The target is an ArsR family transcriptional regulator from Streptomyces.

Target sequence: MKTQEQDWDAEAAERAVAVLKAVSDPSRYRLLWELSHGEMPVGALAETLGAHLAATSQHLAKLRAAGLVSSRREGTRVFYRTAGTHIRGLLEEVALVADHPGDPPPPTPPTP

Starting nanobody, numbered sequentially along the chain: QVQLVESGGGLVQAGASLRLSCAASGSISDNGLGYMGWYRQAPGKQRELVAAITLSAGSPNYADSVKGRFTISRDRAKNMVYLQMNSLKPEDTAVYYCNFKESSGDKTYDSWGQGTQVTVSS

Folding the sequences together gives this model.
Amino acid sequence: MKTQEQDWDAEAAERAVAVLKAVSDPSRYRLLWELSHGEMPVGALAETLGAHLAATSQHLAKLRAAGLVSSRREGTRVFYRTAGTHIRGLLEEVALVADHPGDPPPPTPPTP
Amino acid sequence: QVQLVESGGGLVQAGASLRLSCAASGSISDNGLGYMGWYRQAPGKQRELVAAITLSAGSPNYADSVKGRFTISRDRAKNMVYLQMNSLKPEDTAVYYCNFKESSGDKTYDSWGQGTQVTVSS
Repeated sequence: MKTQEQDWDAEAAERAVAVLKAVSDPSRYRLLWELSHGEMPVGALAETLGAHLAATSQHLAKLRAAGLVSSRREGTRVFYRTAGTHIRGLLEEVALVADHPGDPPPPTPPTP
Repeated sequence: QVQLVESGGGLVQAGASLRLSCAASGSISDNGLGYMGWYRQAPGKQRELVAAITLSAGSPNYADSVKGRFTISRDRAKNMVYLQMNSLKPEDTAVYYCNFKESSGDKTYDSWGQGTQVTVSS
């Protein structure tokens, strides 16, 4: 089946880049990874990072702005969760890529 | 922990097909992140990824050397993963290992089968 050729979609690329920028920080990657396993209160997330609540909340705000997490309030606690089902798939593909970088270049020595 | 048992290896002529099966048993998380797949190791070479399928999304991934010839699939209900190997070449000769890699919390579980020999004669 032939695919119809399409022009570069700058708006779609901008949205994709925003997601990648949000995930590219070690703390935000860790938060997203933890939340992919289930909903967590912000206090537990701060403990996981070994960080202050304020710093953790700033990271979560960046993830929310990129559409990667959402939150709800229950009494005095705030709970976060991933915003959709595709987040787990994204993290799995990143893990595969990170575990299997491309083929190494062939050996340089000219020994036949 | 997860135990893996491979089957389906053998000796075949170039151009033939084989289907490898991997049965997984034990403690399997329903919500873990990771992948199952097949690696192979030829004599004197490093073990290399052949194909993997992600646990949550079910996305297949292939080494360039097998794309178009091999197909990975999973039966989640039976905890089976399969590798259909078509158009086999002598360079596909290797011990094929099933692998299950899953992350949950701080922990990563990495389980390997004992391997099954695939030999492709020219």

All structures and outcomes described here are computed predictions, and none has been checked by experiment.

The first trial mutates binder tyrosine 35 to methionine. This CDR1 tyrosine rests against target Leu96 and His100 and hydrogen-bonds to Asp99. The variant ranks worse than the starting nanobody, which remains the working design. No reliable binding mode emerges. Methionine is hydrophobic, but it lacks the ring and hydroxyl that probably suit this partly polar patch.

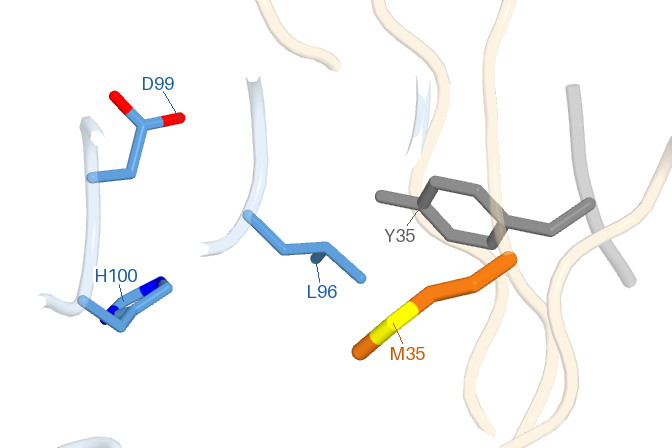
Binder tyrosine 35 to methionine beside target Leu96, Asp99 and His100, with the old side chain gray, the new one orange and target residues blue. These views use one predicted model apiece and draw its polar contacts as dashes; the text follows the consensus of the predictions, so the two can differ.

Trial 2 combines tyrosine 35 to serine, serine 56 to lysine and serine 103 to leucine. Ser56 in CDR2 hydrogen-bonds to target Arg88 and, through its backbone, to Glu92. Ser103 in CDR3 touches target Trp33 and makes a backbone hydrogen bond to His37. Predicted binding is weaker, and the model cannot place the variant with confidence. A lysine near Arg88 risks charge repulsion, although any of these mutations could be responsible.

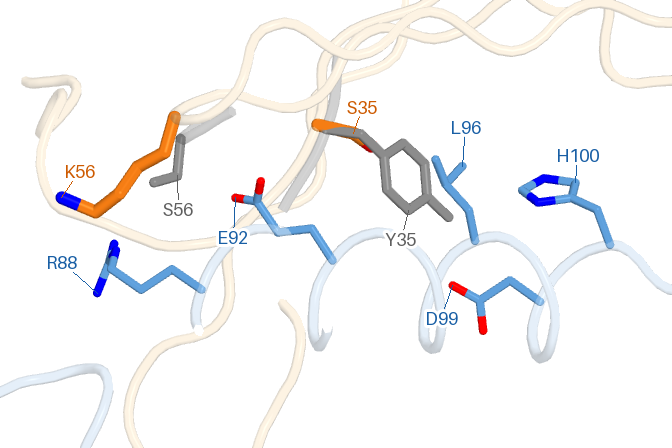
Serine 56 to lysine and tyrosine 35 to serine, overlaid on the earlier pose near target Arg88, Glu92, Leu96, Asp99 and His100.

Trial 3 changes tyrosine 35 to asparagine, again at the contact with target Leu96, Asp99 and His100. Predicted binding is reduced, and the docking is uncertain. Asparagine can donate hydrogen bonds, but it is probably too short to reach Asp99 or cover Leu96 as tyrosine does.

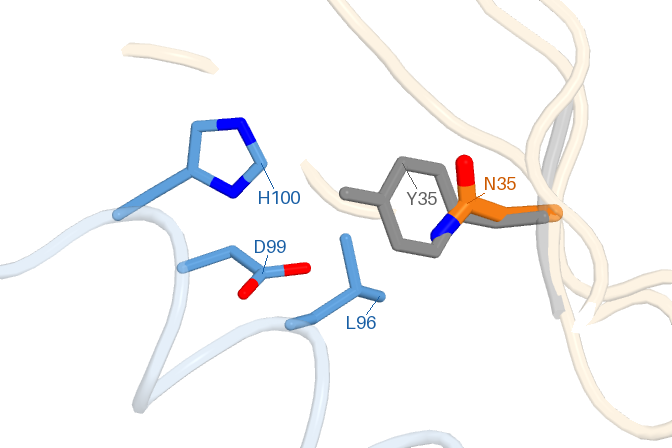
Tyrosine 35 to asparagine, overlaid on the earlier pose beside target Leu96, Asp99 and His100.

Trial 4 introduces glycine 34 to lysine, serine 59 to lysine and asparagine 61 to phenylalanine. The Gly34 backbone hydrogen-bonds to target Glu92, while Ser59 grazes Glu93 and Asn61 lies against Leu96. The combination ranks worse and yields no dependable pose. Lysines near glutamates and a phenylalanine near leucine look complementary, but there may be too little room for them.

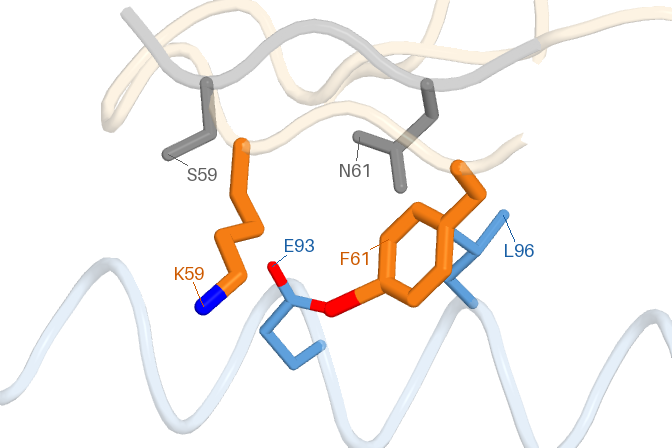
Asparagine 61 to phenylalanine and serine 59 to lysine, with target Glu93 and Leu96.

Trial 5 mutates glycine 105 to proline in CDR3, where the glycine only brushes target Trp33, Glu34 and His37. Predicted binding is improved, and this variant becomes the working design. Pro105 settles against Trp33 and His37, and binder Asn31 gains a hydrogen bond to the His37 backbone. The proline ring probably helps by offering nonpolar surface to the aromatic side chains, and it may also stiffen the loop.

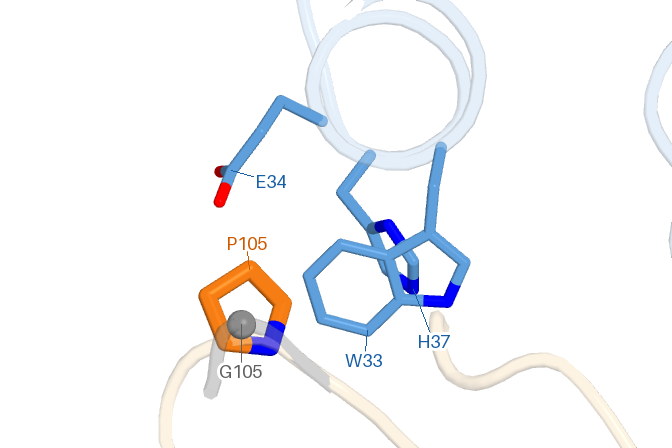
Glycine 105 to proline, with target Trp33, Glu34 and His37.

Trial 6 makes the mutations glycine 32 to aspartate, leucine 33 to phenylalanine and serine 103 to threonine. The backbones of Gly32 and Ser103 hydrogen-bond to target Arg88 and His37, respectively, and Leu33 nestles among target His37, Arg88, Leu91 and Glu92. The modelled interaction gets much weaker. With no trustworthy pose to inspect, the loss cannot be traced to one mutation.

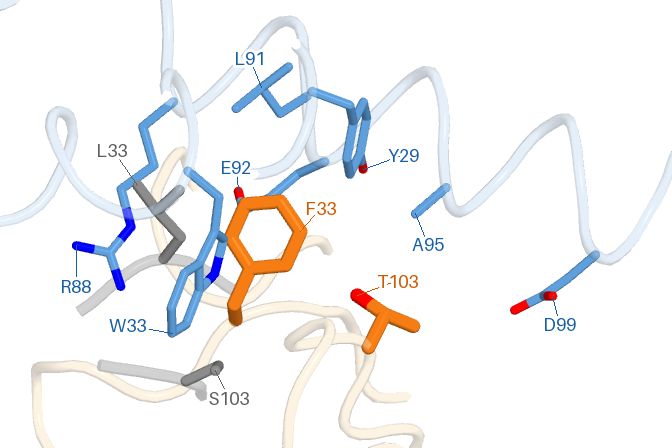
Leucine 33 to phenylalanine and serine 103 to threonine, with target residues including Trp33, Arg88, Leu91 and Glu92.

Trial 7 joins tyrosine 35 to phenylalanine with leucine 55 to phenylalanine and alanine 57 to tyrosine. Tyr35 bonds to target Asp99, Leu55 skims Glu92, and the Ala57 backbone hydrogen-bonds to that same glutamate. The variant ranks far worse, and its placement is unresolved. Phenylalanine 35 lacks the hydroxyl for Asp99, and the added CDR2 rings may also crowd Glu92.

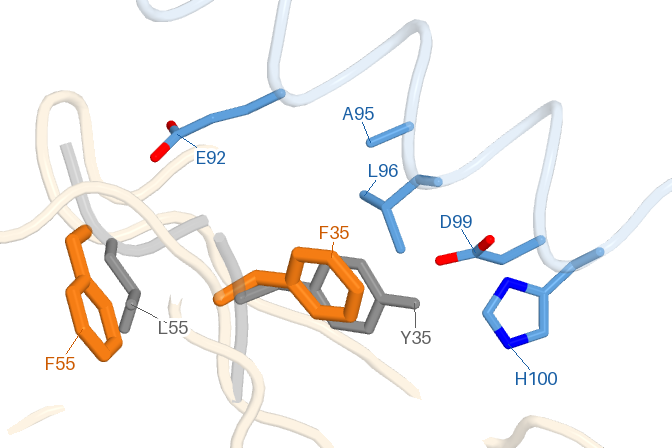
Tyrosine 35 to phenylalanine and leucine 55 to phenylalanine, overlaid on the earlier pose near target Glu92, Leu96, Asp99 and His100.

Trial 8 changes only serine 56 to valine, at the position that links target Arg88 and Glu92. Predicted binding is much weaker, and no credible complex is obtained. Valine cannot reproduce the side-chain hydrogen bond to Arg88, and its branching may disturb the backbone contact with Glu92. A small polar residue appears to suit this charged site.

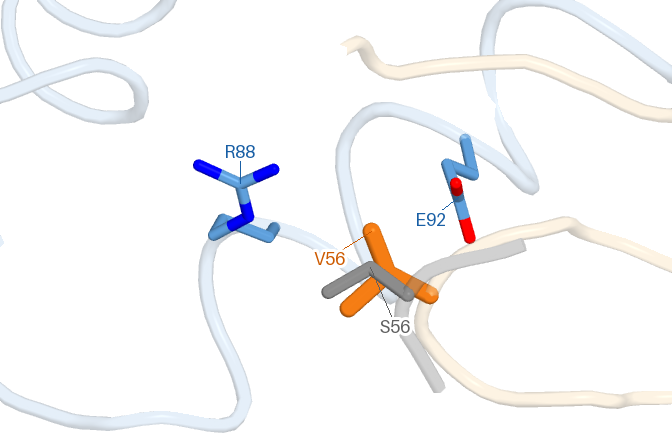
Serine 56 to valine, with target Arg88 and Glu92.

Trial 9 mutates glycine 34 to alanine, where the binder backbone hydrogen-bonds to target Glu92. The mutation is expected to hurt greatly, and it leaves the binding mode undefined. Since only a methyl group is added, the position probably has no spare room or needs a backbone conformation that glycine adopts most easily.

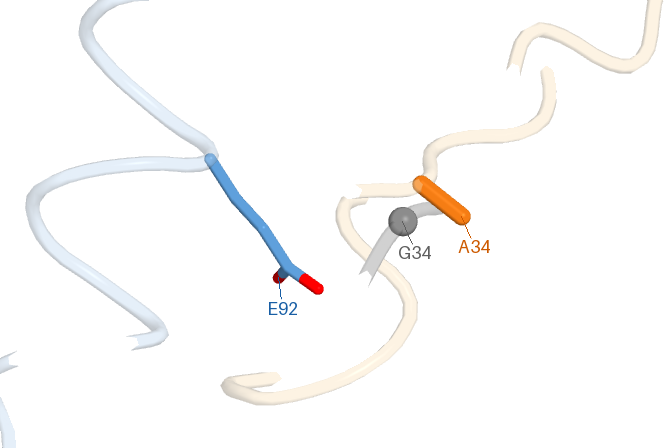
Glycine 34 to alanine, with target Glu92.

Trial 10 changes serine 104 to tyrosine, at a position in light contact with target Trp33 and His37. The variant ranks worse. The tyrosine makes equally marginal contact with those rings. Elsewhere, binder Leu33 gains contact with target Trp33 and Ser59 hydrogen-bonds to Glu93, but Asn31 loses its bond to the His37 backbone. That loss may outweigh the gains, though the contacts do not settle the matter.

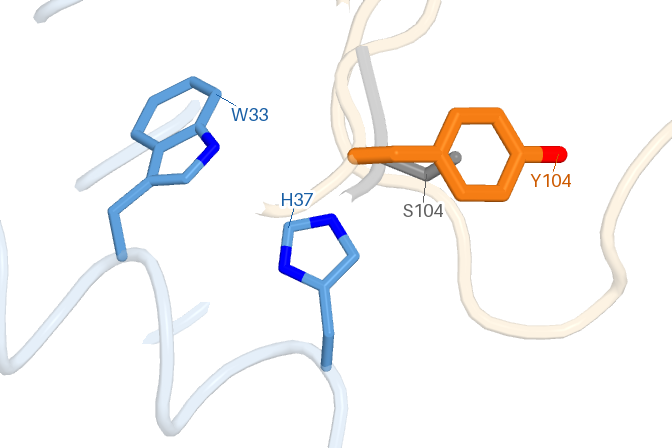
Serine 104 to tyrosine, with target Trp33 and His37.

Trial 11 combines leucine 33 to isoleucine, serine 104 to arginine and proline 105 to phenylalanine. Leu33 sits between target His37 and Leu91, while Pro105 leans on target Trp33 and His37, with Ser104 at their edge. Predicted binding is sharply reduced, and the model finds no convincing arrangement. Altered branching at position 33 and extra bulk in CDR3 are both plausible causes.

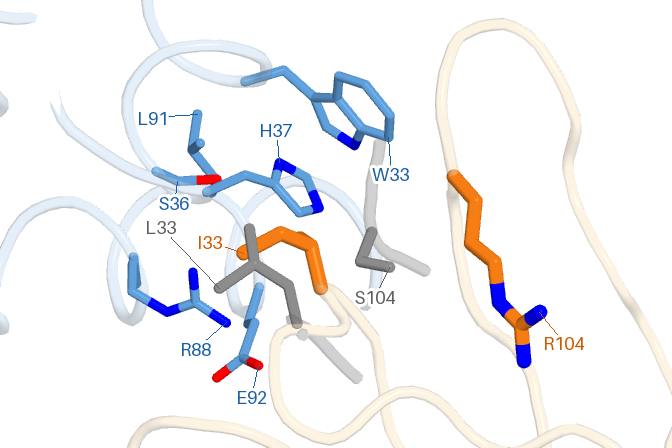
Leucine 33 to isoleucine and serine 104 to arginine, with target residues including Trp33, His37, Arg88 and Leu91.

Trial 12 introduces leucine 33 to tryptophan, glycine 34 to glutamate and serine 103 to leucine. The original residues contact the target's Leu91 pocket, Glu92 and His37, respectively. The result ranks far worse and cannot be docked reliably. Position 34, which does not tolerate even alanine, now carries a negative charge near target Glu92, so that mutation alone might suffice.

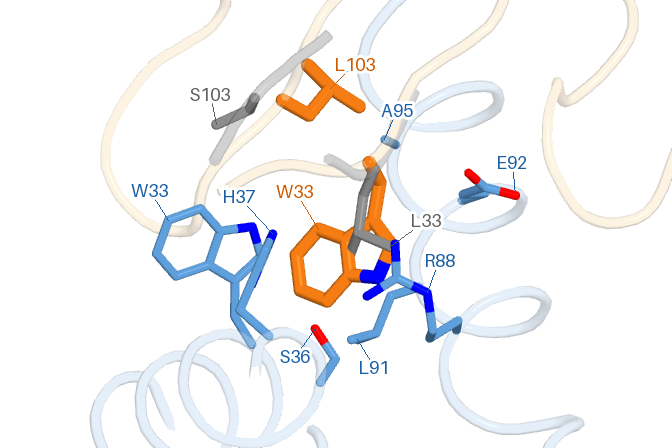
Leucine 33 to tryptophan and serine 103 to leucine, overlaid on the earlier pose near target Trp33, His37, Arg88, Leu91 and Glu92.

Trial 13 mutates leucine 33 to valine, tyrosine 35 to valine and asparagine 61 to histidine. Leu33 touches target Leu91 and its neighbors, and both Tyr35 and Asn61 touch Leu96. The modelled interaction gets far weaker, with no well-defined pose. The shorter valines probably leave hydrophobic surface uncovered, and valine 35 cannot bond to Asp99. The histidine's role is unknown.

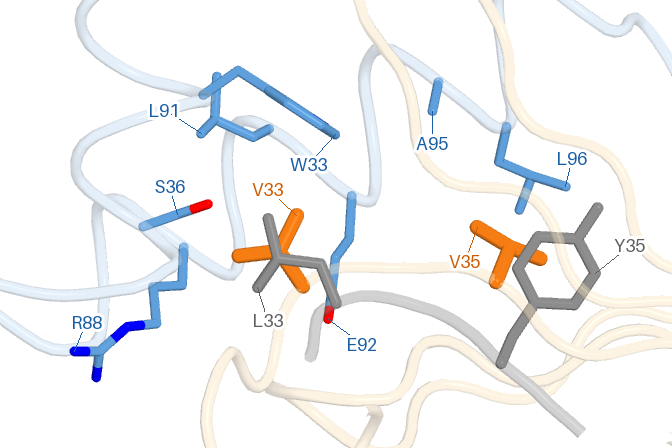
Leucine 33 to valine and tyrosine 35 to valine, with target residues including Arg88, Leu91, Glu92 and Leu96.

Trial 14 brings together asparagine 31 to serine, tyrosine 35 to phenylalanine and threonine 54 to alanine. Asn31 hydrogen-bonds to target His37 and Arg88, Tyr35 bonds to Asp99, and Thr54 rests on Glu92. Predicted binding is much weaker, and the orientation of the nanobody is uncertain. Each mutation shortens or removes a polar group, so the loss may be cumulative.

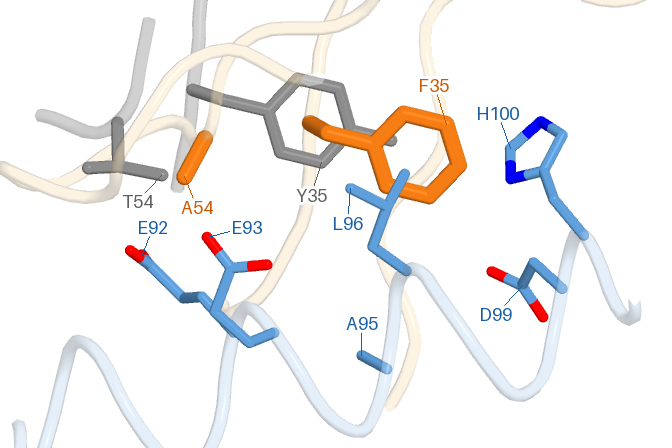
Tyrosine 35 to phenylalanine and threonine 54 to alanine, with target residues including Glu92, Leu96, Asp99 and His100.

Trial 15 changes leucine 33 to arginine within the pocket formed by target His37, Arg88, Leu91 and Glu92. This single mutation ranks far worse and gives no secure placement. Although Glu92 offers an opposite charge, arginine probably fits poorly against nonpolar Leu91 and may be repelled by Arg88.

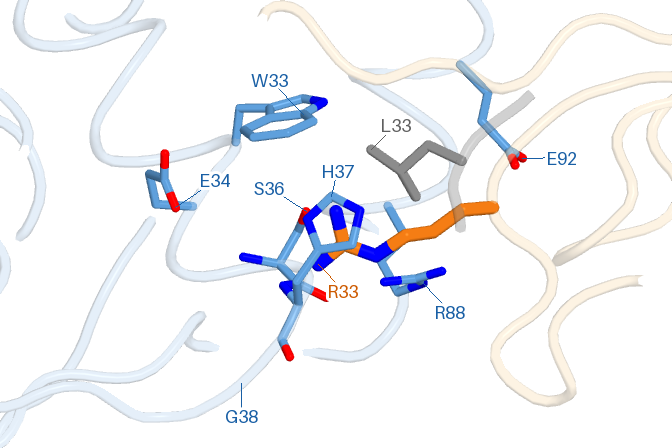
Leucine 33 to arginine, overlaid on the earlier pose near target Trp33, His37, Arg88 and Glu92.

Trial 16 combines glycine 32 to arginine, leucine 33 to phenylalanine and proline 105 to alanine. Gly32 bonds through its backbone to target Arg88, Leu33 occupies the adjacent pocket, and Pro105 contacts target Trp33 and His37. Predicted binding is reduced. Arg32 keeps the backbone bond, Phe33 extends the pocket contacts to target Trp33 and Ser36, and Ser56 gains a hydrogen bond to Glu92. However, Ala105 touches target Tyr29 in place of the proline's partners, and Asn31 loses its bond to His37. Phenylalanine can therefore be accommodated in the model, and the cost may come from undoing the proline's gains.

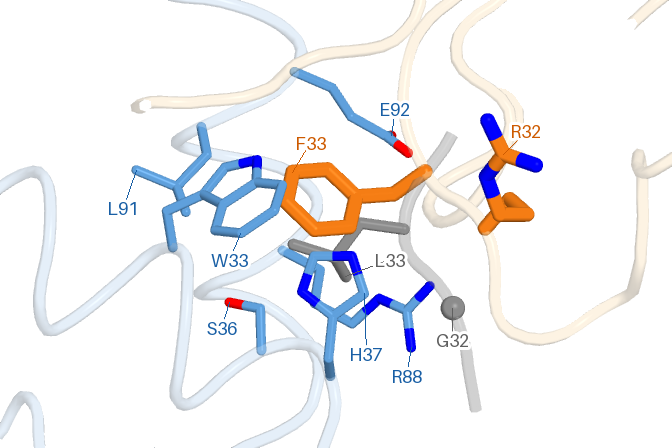
Leucine 33 to phenylalanine and glycine 32 to arginine, with target Trp33, Ser36, His37, Arg88, Leu91 and Glu92.

Trial 17 makes the mutations serine 56 to arginine, asparagine 61 to glycine and serine 103 to alanine. The original residues contact target Arg88 and Glu92, Leu96, and His37, respectively. The set is expected to hurt substantially, and no reliable complex results. Arginine beside Arg88 is a likely liability, consistent with the other substitutions at position 56, but it is not tested alone.

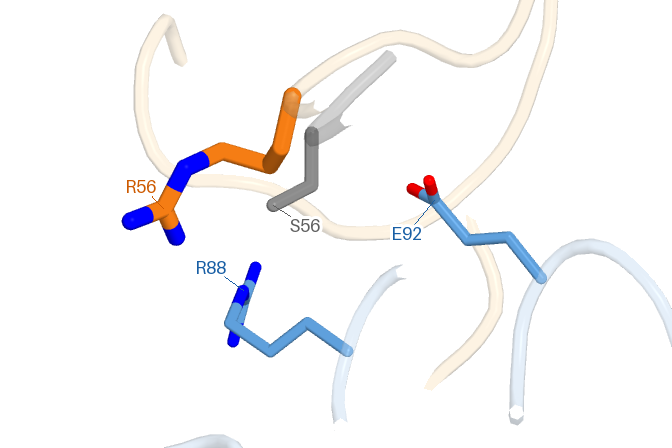
Serine 56 to arginine, overlaid on the earlier pose beside target Arg88 and Glu92.

Trial 18 introduces proline 60 to threonine, proline 105 to arginine and tyrosine 109 to glutamate. Pro105 lies against target Trp33 and His37, whereas Pro60 and Tyr109 have no persistent target contact. Predicted binding is much stronger, and all three mutations enter the working design. Arg105 forms a salt bridge with target Glu34, hydrogen-bonds to the backbones of Glu34 and Gly38, and lies along His37 and Met40. Its long, positive side chain appears well matched to this helix end, where an acid and backbone carbonyls are available. Thr60 and Glu109 make no lasting contact, but indirect effects cannot be excluded, so the gain belongs to the combination.

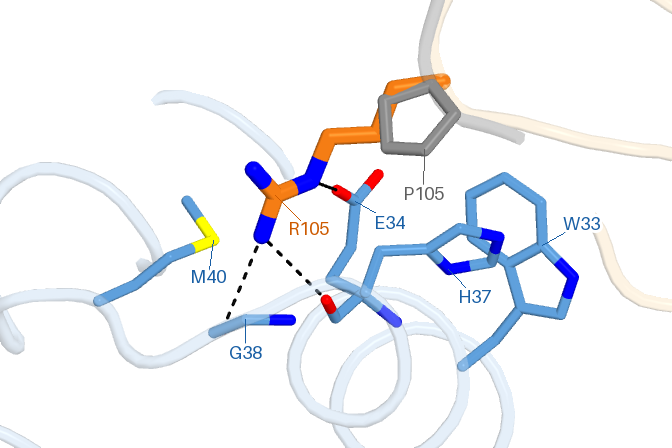
Proline 105 to arginine, with target Trp33, Glu34, His37, Gly38 and Met40.

Trial 19 mutates asparagine 31 to arginine, glycine 32 to tyrosine and serine 104 to glycine. Asn31 hydrogen-bonds to target His37 and Arg88, the Gly32 backbone bonds to Arg88, and Ser104 brushes Trp33 and His37. The variant ranks far worse. Its pose shifts, leaving positions 31 and 32 with only their backbone bonds to Arg88. Binder Leu33 loses contact with His37, the Ser103 backbone bond moves from His37 to target Trp33, and Arg105 loses its bond to the Glu34 backbone. The larger CDR1 side chains may displace the nanobody, although Gly104 could also contribute.

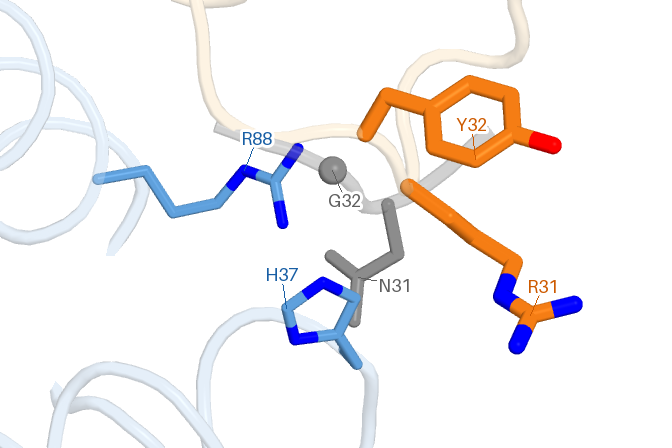
Asparagine 31 to arginine and glycine 32 to tyrosine near target His37 and Arg88, with the old binder overlaid on the new pose.

The best design overall comes from trial 18 and differs from the start by proline 60 to threonine, glycine 105 to arginine and tyrosine 109 to glutamate. It ranks far better than the starting nanobody, and its interface is predicted with moderate confidence.

Final sequence: QVQLVESGGGLVQAGASLRLSCAASGSISDNGLGYMGWYRQAPGKQRELVAAITLSAGSTNYADSVKGRFTISRDRAKNMVYLQMNSLKPEDTAVYYCNFKESSRDKTEDSWGQGTQVTVSS

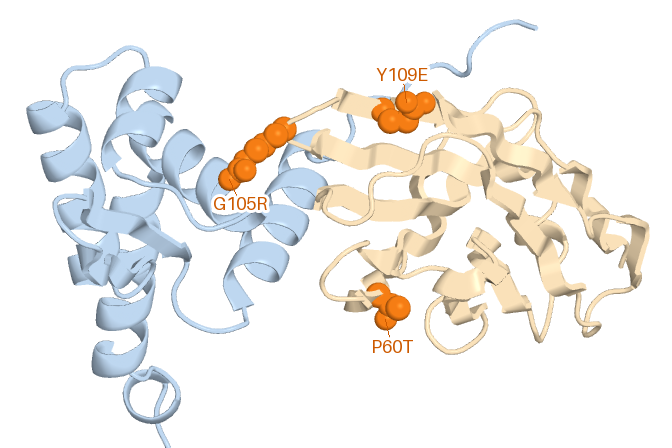
The final complex, with the target pale blue, the binder pale orange and side chains that differ from the start as orange spheres.

Against this target, the predictions favor a close fit of CDR1 and CDR2 along the stretch from Arg88 to His100. Target Glu92 is held largely by the binder backbone, at Gly34 and positions 55 to 57, with support from Thr54. Glycine at 34 and a small hydrogen-bonding serine at 56 are preferred. Leu33 supplies a nonpolar side chain to the pocket by target Leu91, and Asn31 links target His37 and Arg88. At position 35, tyrosine offers both a ring for target Leu96 and His100 and a hydroxyl for Asp99. Binder Lys101, Tyr39 and Leu49 also contact the Asp99 and His100 patch, although their importance is untested.

The clearest room for predicted improvement is at CDR3 position 105. Proline there ranks better than glycine, and the best design uses arginine to reach target Glu34 and nearby backbone groups. The predictions argue against enlarging Gly34, replacing Tyr35 or Ser56, placing a positive charge at position 33, or adding a tyrosine at 104. They also favor preserving the bond from binder Asn31 to the target His37 backbone, which appears with the first improvement and persists in the best design.